# Antibody Fv mutants against a PadR-family regulator

The target is Transcription regulator PadR N-terminal domain-containing protein, from Bacteria.

Target sequence: MSILSKQEELILLAVWRLHDEAYGVKIRKYLIEVTGCDISIGGIYVPLDRLVRKEFLQAYQGEPTPERGGMSKRYYKLTSEGVEALQEARRVHETLWEGLPQPSFSSG

Starting Fv, each chain numbered sequentially: VH: EVQLVQSGAEVKKPGESLKISCKGSAYTFTVSTLGWVRQMPGKGLEWMGLIYPDDGKTEYSPSFQGQVTISADKSITTAYLQWSSLKASDTAMYYCARYTPDYLFALDSWGQGTLVTVSS VL: DIVMTQTPLSSPVTLGQPASISCRSSQSLQVFEDRAFLSWLQQRPGQPPRLLIYEGSNRFSGVPDRFSGSGAGTDFTLKISRVEAEDVGVYYCMQSLDTPATFGGGTKVEIK

Folding the sequences together gives this model.
């Protein structure tokens, strides 16, 4: 069974949340804000390209604009396969969380 | 067409403050990330840090954390590099440069540089 | 920090002959088979750096086709097929995979 990594799952959810604004800089900023964790540039762009290769994301180039000095942005959107992978991950997480016993800890 | 124009050369004494500028034009300032790079006389390039002008967030090289302040004023399309107390070892050329996230964060546009000389 | 090791430190070249500059990173810069977090910069005497090559092998706009980048993983090469007088300067590789971004030590290309 192929399971999304945590990193992959977070990125897919960020792309879904950001809708038509899902480009690498914005995805990274969103995830840093939500998680409170510092995430490197490689920590975003490497799994983005992996998810495109897995066909869980589709990448497309926006129109070049004067606002970017004639350059375009690389955007990402979920595929149906990406949505299905997220739904399966959610189902597995709900199963694993259900009925957890109270942990015991020793104070040090 | 894209231009980053930096403020002019500075001659300062140790202990003085300094704020140098980098003004962007021919693109929307807030859609690109800006970095600052130091080049000491006769030496190579050192990355100092970056700023996201849209929200003002910064990231610093550990070597420069606490040594300089990077800021931006998006209403005048300008980024800044600032020292509260200059040292003689701050004598260097300072460049601003624009990131291209779509080219895996290559630095595609560079300012002309600001020479800072700090001497007694 | 990712360490970038650049060789040679100096490359004196006869006009019209090729030059080759090597850059090695302390960890892989590769994103799949065709993209890398690796750029090549040129700094002519008295000028700011300018971008030559991005993503390991792609020429930036306006860069002559005598410049080419190759390599993958941790080993990258910049080649100048026929060195011209205007190519004199210092060349740097740069990684952008992680912060702080880091540069190679530079390779001075000069005409002998």
């Amino acid at each position: 069974m192929s399971i999304l990594s945590k990193q992959e799952e977070l990125i897919l959810l960020a792309v879904w949340r950001l809708h038509d604004e899902a480009y690498g800089v914005k995805i990274r900023k969103y995830l840093i804000e939500v998680t409170g964790c510092d995430i490197s540039i490689g920590g975003i762009y490497v799994p983005l390209d992996r998810l495109v290769r897995k066909e869980f994301l589709q990448a497309y180039q926006g129109e070049p604009t004067p606002e970017r000095g004639g350059m375009s942005k690389r955007y990402y959107k979920l595929t149906s396969e990406g949505v299905e992978a997220l739904q399966e991950a959610r189902r597995v997480h709900e199963t694993l969380w259900e009925g957890l016993p109270q942990p015991s800890f020793s104070s040090g | 067409e894209v231009q980053l124009v930096q403020s002019g050369a500075e001659v300062k004494k140790p202990g003085e403050s300094l704020k140098i500028s980098c003004k962007g034009s021919a693109y929307t300032f807030t859609v690109s990330t800006l970095g600052w790079v130091r080049q000491m006389p006769g030496k190579g390039l050192e990355w100092m840090g970056l700023i996201y002008p849209d929200d003002g967030k910064t990231e610093y090289s550990p070597s420069f954390q606490g040594q300089v302040t990077i800021s931006a004023d998006k209403s005048i399309t300008t980024a800044y590099l600032q020292w509260s107390s200059l040292k003689a070892s701050d004598t260097a050329m300072y460049y601003c440069a624009r990131y291209t996230p779509d080219y895996l964060f290559a630095l595609d546009s560079w300012g002309q540089g600001t020479l800072v000389t700090v001497s007694s | 920090d990712i360490v970038m090791t650049q060789t040679p430190l100096s490359s004196p070249v006869t006009l019209g002959q090729p030059a080759s500059i090597s850059c090695r990173s302390s960890q892989s810069l590769q994103v799949f088979e065709d993209r890398a977090f690796l750029s090549w910069l040129q700094q002519r005497p008295g000028q700011p750096p300018r971008l030559l090559i991005y993503e390991g092998s792609n020429r930036f706009s306006g860069v002559p086709d005598r410049f080419s980048g190759s390599g993958a993983g941790t080993d990258f090469t910049l080649k100048i097929s026929r060195v011209e007088a205007e190519d004199v300067g210092v060349y740097y590789c740069m990684q952008s995979l992680d912060t702080p971004a880091t540069f190679g030590g530079g390779t001075k290309v000069e005409i002998k």

Every structure and binding effect here is computed rather than measured.

## CDR-L3 and CDR-H2

The starting Fv, our first template, has no reliably modelled pose, so its contacts are unknown. Is VL S96→D expected to enhance or reduce affinity?

It is expected to reduce it, and the template stays. The mutant cannot be placed reliably either, leaving the result unexplained.

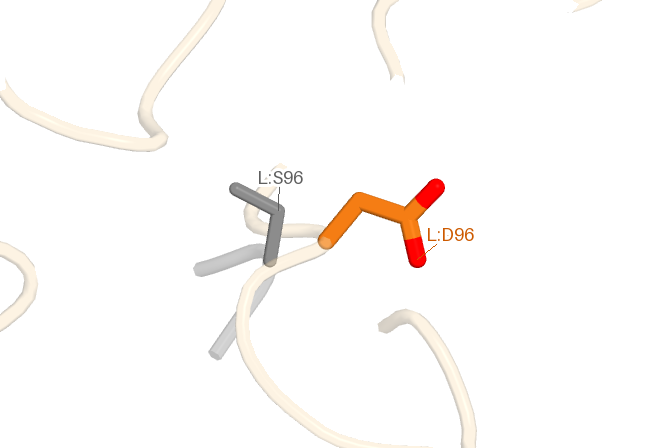
VL S96→D, with the old side chain gray and the new one orange; target residues, blue in close-ups, are too distant to appear. These views use one predicted model apiece and draw its polar contacts as dashes; the text follows the consensus of the predictions, so the two can differ.

Does VH E59→Q, which neutralizes a CDR-H2 acid with no known partner, compromise binding?

Yes, predicted binding is compromised. The charge may matter, but neither design has a trustworthy pose to show how.

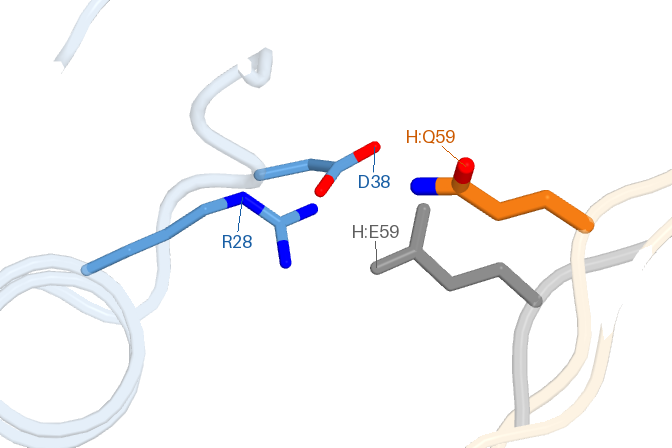
VH E59→Q with target R28 and D38.

Could VL L97→F, at another position with unknown contacts, be a favorable change?

Yes, it is predicted to be favorable, and this mutant becomes the template. A credible pose emerges, with F97 resting on target G42 and hydrogen-bonding, backbone to backbone, with target I41 and G42. A flat ring plausibly suits the surface that glycine leaves exposed.

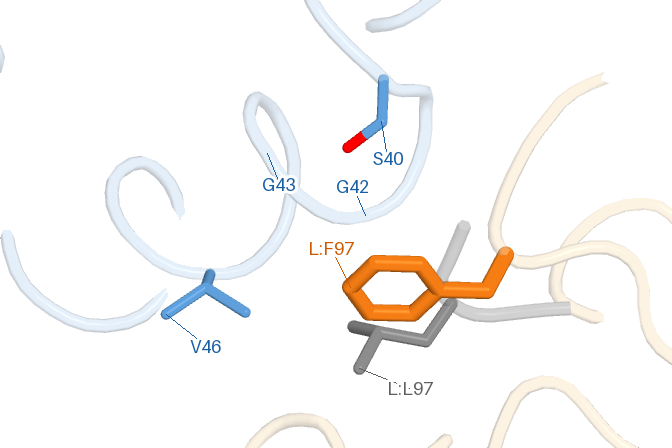
VL L97→F with target S40, G42, G43 and V46.

VL S96 now grazes target I41. Should VL S96→G raise or lower affinity?

Neither is expected, so serine stays. Glycine also grazes I41, suggesting that the hydroxyl adds little. VH A26 and Y27 lose contacts with target G69 and R68, respectively, at no evident cost.

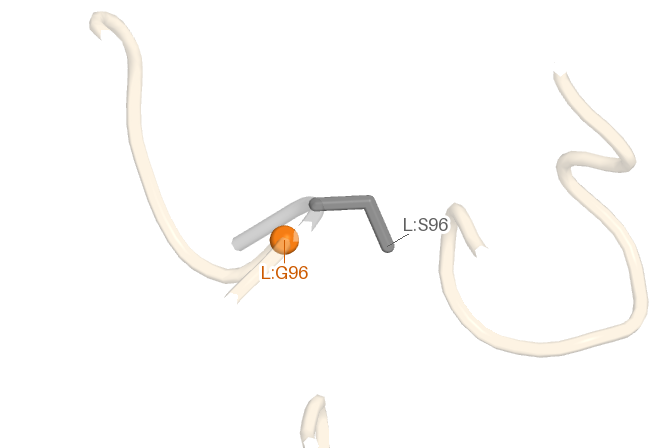
VL S96→G, with no target residue near enough to draw.

## CDR-L1 and CDR-H3

VL F32 lies against target D49. Does VL F32→S compromise binding?

It doesn't; it strengthens predicted binding and joins the template. Serine only brushes target D49 and R53, and VH A26 loses its backbone hydrogen bond to target G69. A small polar residue probably suits this charged patch better than a bulky hydrophobic ring.

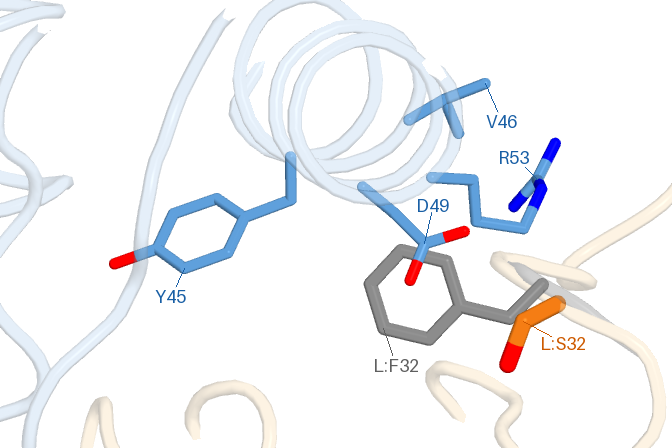
VL F32→S with target Y45, V46, D49 and R53.

VH T100 packs against target M71. Would you call VH T100→R favorable?

The prediction is favorable, and arginine is carried forward. It keeps the M71 contact, while new packing pairs VH Y27 with target P66, VH D102 with target M71, and VL F97 with target V46. VH T28 releases target E67. The longer side chain may help reseat the Fv on this target loop.

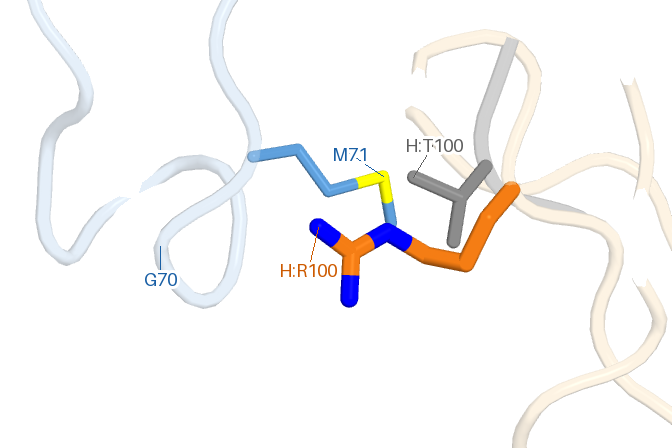
VH T100→R with target G70 and M71.

VH Y99 scarcely reaches target M71. Is VH Y99→L expected to enhance or reduce affinity?

It is expected to do neither, and tyrosine stays. Leucine makes no lasting target contact. VH V2 and T28 engage the target loop as VH Y27 leaves target P66, changes that may offset each other.

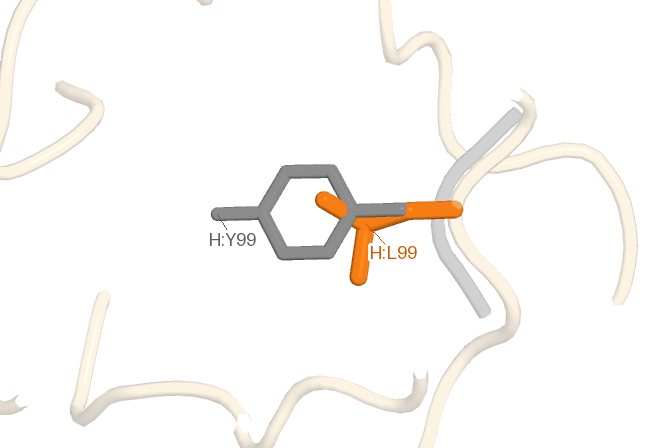
VH Y99→L, with no target residue within drawing range.

## CDR-H2, CDR-H1 and CDR-L1

VH K57 forms a salt bridge with target E33. Does the charge reversal VH K57→D compromise binding?

Yes, modelled binding weakens. Aspartate packs against and pairs with target K29, but VH D54 loses its own bridge to that lysine, and VH Y27 leaves target P66. The mutant seems to trade the E33 pairing for competition over a charge that already has partners.

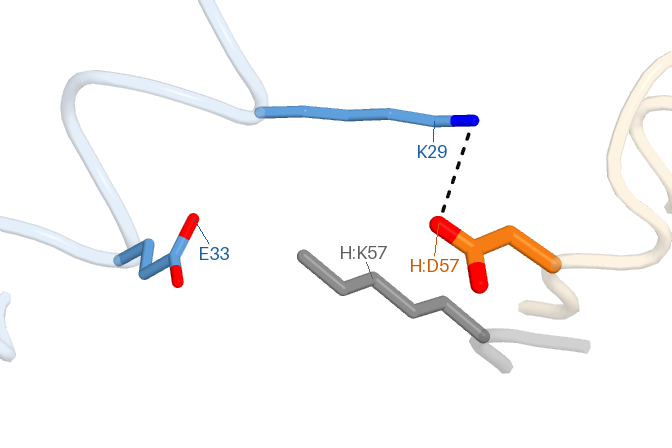
VH K57→D with target K29 and E33.

VH V31 leans on target R68. Is VH V31→S a favorable change?

It is predicted to be neutral, so valine remains. Serine merely skims target E67, R68 and M71, and VH Y27 leaves target P66. Fresh contacts may compensate: VH V2 and R98 reach target G69, and VH S32 reaches target M71.

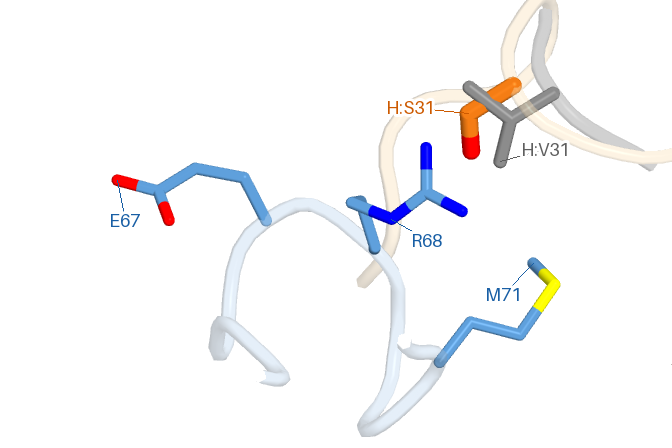
VH V31→S with target E67, R68 and M71.

VL F37 sits against target I41, G42 and Y45. Should VL F37→H enhance or reduce affinity?

It is expected to reduce it sharply, and the complex no longer has a dependable pose. The smaller, more polar histidine is probably a poor substitute on this hydrophobic helix face.

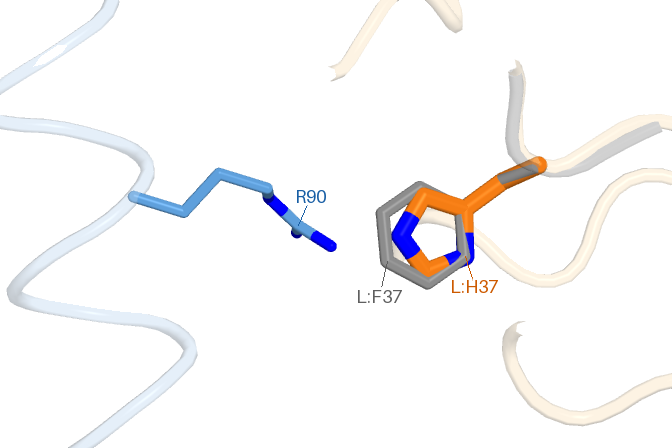
VL F37→H, with the old binder overlaid on the new pose and target R90 drawn.

## The middle of CDR-H3

VH P101 contacts target V25. Does VH P101→Y compromise binding?

No, it strengthens computed binding and enters the template. Tyrosine spans target V25 and M71. VH V2 meets target G69 and VH T28 bonds to the backbone of target E67, while VH Y27 and VL F97 ease off target P66 and V46. The gain could come from lifting proline's backbone constraint rather than from the ring itself.

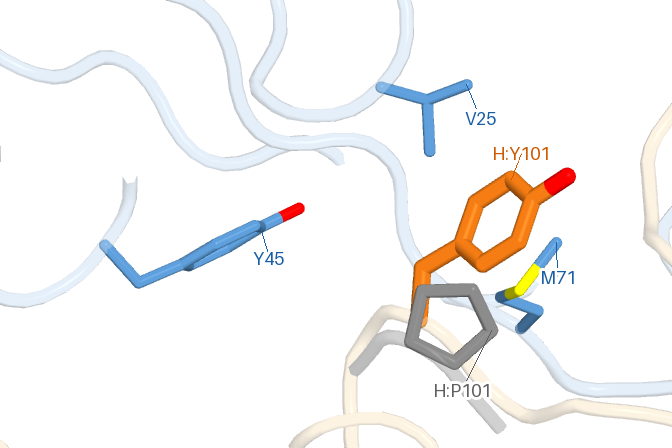
VH P101→Y with target V25, Y45 and M71.

VH R100 now hydrogen-bonds to the backbone of target G70 and lies along target M71. Would the reversion VH R100→T be favorable?

No, it is predicted to be strongly unfavorable. Threonine keeps M71 but loses the G70 bond. VH R98 lets go of target G69, and VH Y101 shifts from target M71 to Y23 and K73. Arginine appears to hold CDR-H3 in register with the target loop.

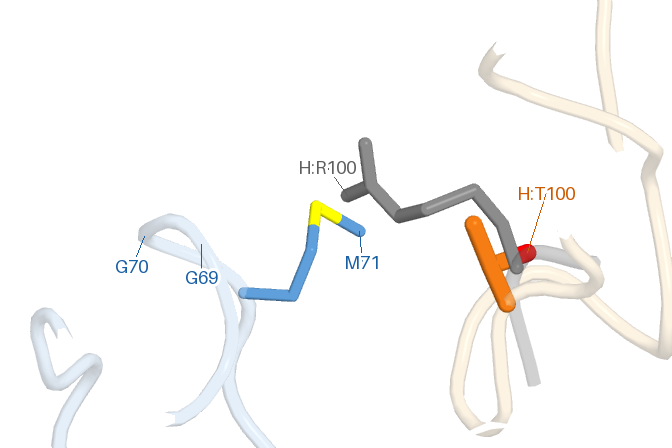
VH R100→T with target G69, G70 and M71.

VH Y101 touches target V25 and M71. Is VH Y101→E expected to raise or lower affinity?

Neither, by prediction, so tyrosine stays. Glutamate retains only the V25 contact, suggesting that this position needs neither an aromatic ring nor contact with M71.

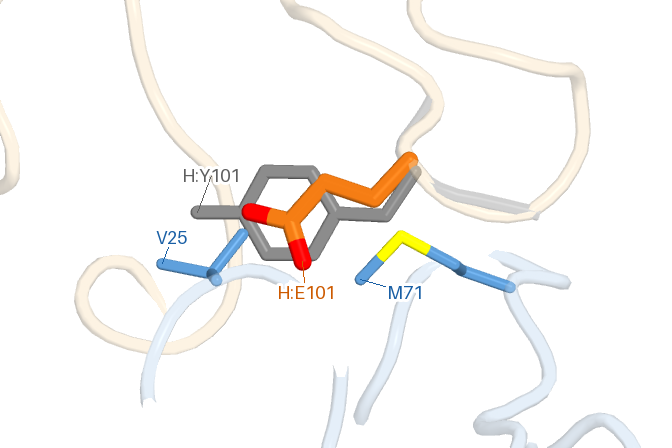
VH Y101→E with target V25 and M71.

VH R100 still engages target G70 and M71. Does VH R100→M, which offers a long but uncharged side chain, compromise binding?

Yes, predicted binding suffers badly. Methionine packs against M71 without the G70 bond. VH R98 loses its bonds to the backbone of target R68 and G69, and VH V2 leaves G69. Length alone seems insufficient, and arginine's hydrogen-bonding tip is probably what both methionine and threonine lack.

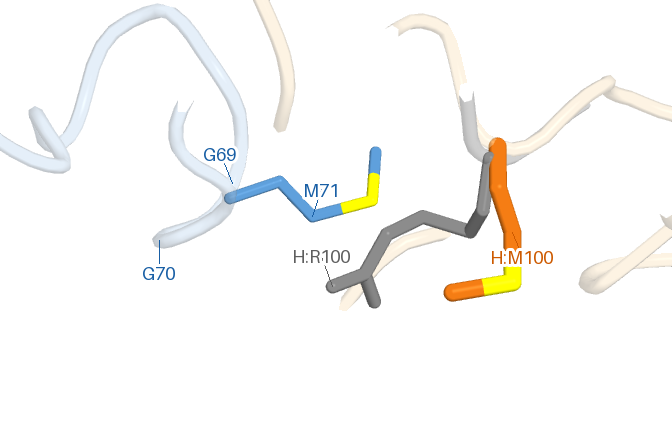
VH R100→M with target G69, G70 and M71.

## The surrounding CDR loops

VL S32 lightly touches target D49. Could VL S32→T be favorable?

The computed effect is neutral, and serine stays. Threonine fits more closely against D49, but either small polar residue appears adequate.

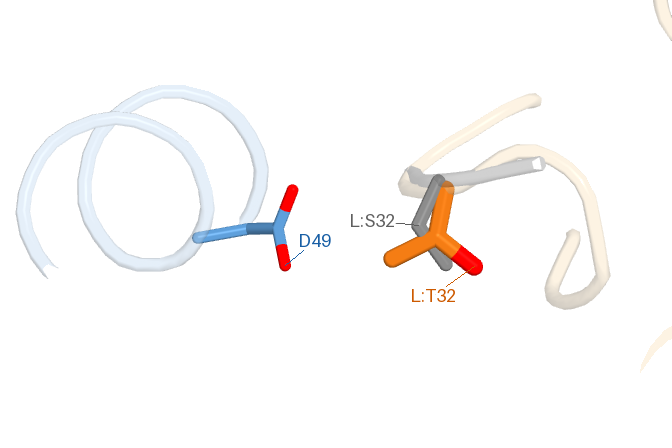
VL S32→T with target D49.

VH D55 makes a salt bridge to target K29. Is VH D55→W expected to enhance or reduce affinity?

It is expected to reduce it. Tryptophan covers target K29 and I32, but the bridge disappears, along with the K29 contacts of VH D54 and Y52. VL R35 also approaches the like-charged target R74. Added packing apparently cannot repay the lost charge pairing.

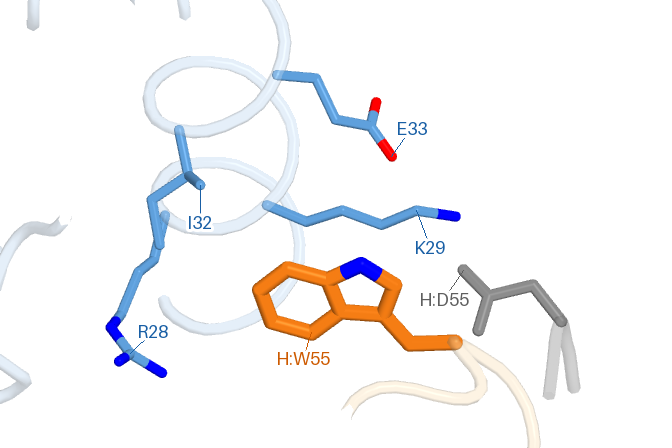
VH D55→W with target R28, K29, I32 and E33.

VH Y27 makes glancing contact with target P66 through G69. Does VH Y27→H compromise binding?

Yes, modelled binding is weaker. Histidine settles on target G69, while VH V2 loses that contact and VH T28 loses its hydrogen bonds to the backbone of target E67. Tyrosine may serve mainly to position its neighbors.

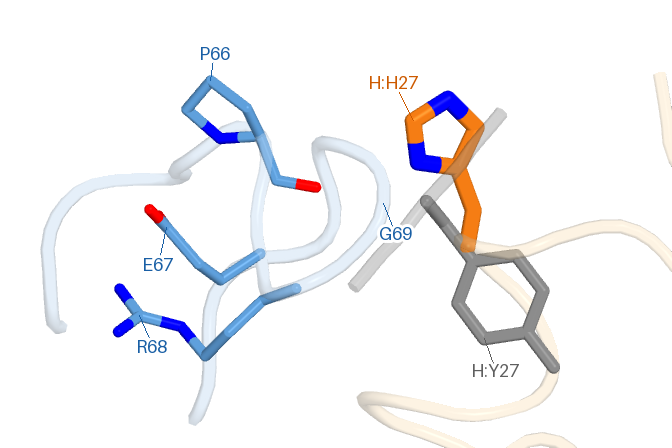
VH Y27→H with target P66, E67, R68 and G69.

Would VH Y27→E, replacing the same lightly engaged tyrosine with an acid, be favorable?

No, it is predicted to be unfavorable. Glutamate also settles on target G69, and the same VH V2 and T28 contacts vanish, although VH T30 gains a bond to the backbone of target E67. This again suggests a supporting role for tyrosine.

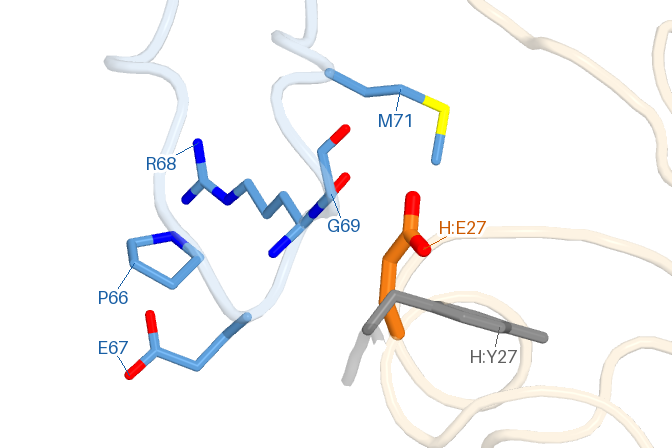
VH Y27→E with target P66, E67, R68, G69 and M71.

## The whole interface

The best design carries VH T100→R and P101→Y with VL F32→S and L97→F. It has a confidently modelled interface and is predicted to bind far better than the start.

Final sequence: VH: EVQLVQSGAEVKKPGESLKISCKGSAYTFTVSTLGWVRQMPGKGLEWMGLIYPDDGKTEYSPSFQGQVTISADKSITTAYLQWSSLKASDTAMYYCARYRYDYLFALDSWGQGTLVTVSS VL: DIVMTQTPLSSPVTLGQPASISCRSSQSLQVSEDRAFLSWLQQRPGQPPRLLIYEGSNRFSGVPDRFSGSGAGTDFTLKISRVEAEDVGVYYCMQSFDTPATFGGGTKVEIK

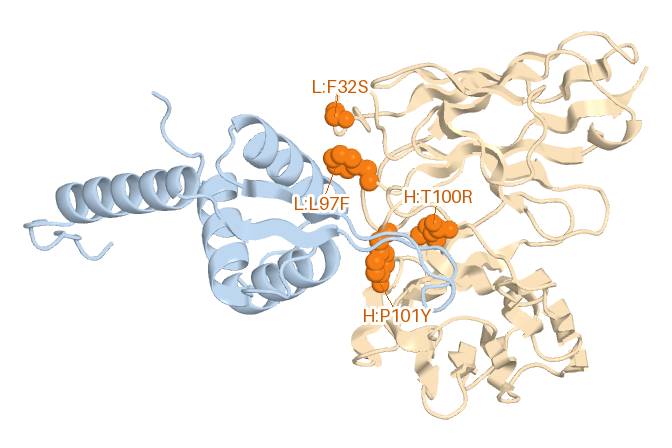
The final complex, with the target pale blue, the binder pale orange and side chains that differ from the start as orange spheres.

On the target helix bearing I41, G42 and Y45, the predictions favor hydrophobic rings: phenylalanine over histidine at VL 37 and over leucine at VL 97, with VH F105 packing alongside. Beside target D49, they prefer serine or threonine at VL 32 to phenylalanine.

Along the target loop from E67 to S72, they favor hydrogen bonds to the backbone, supplied by VH T28, R98, R100 and D102. Arginine at VH 100 is strongly preferred to threonine or methionine, and tyrosine at VH 27 to histidine or glutamate. VH 101 accepts tyrosine or glutamate, with proline less suitable.

At target R28 and K29, they favor the acids VH E59, D54 and D55, backed by VH Y52. They argue against removing the charge at VH 55 or 59, and against adding aspartate at VH 57 or VL 96.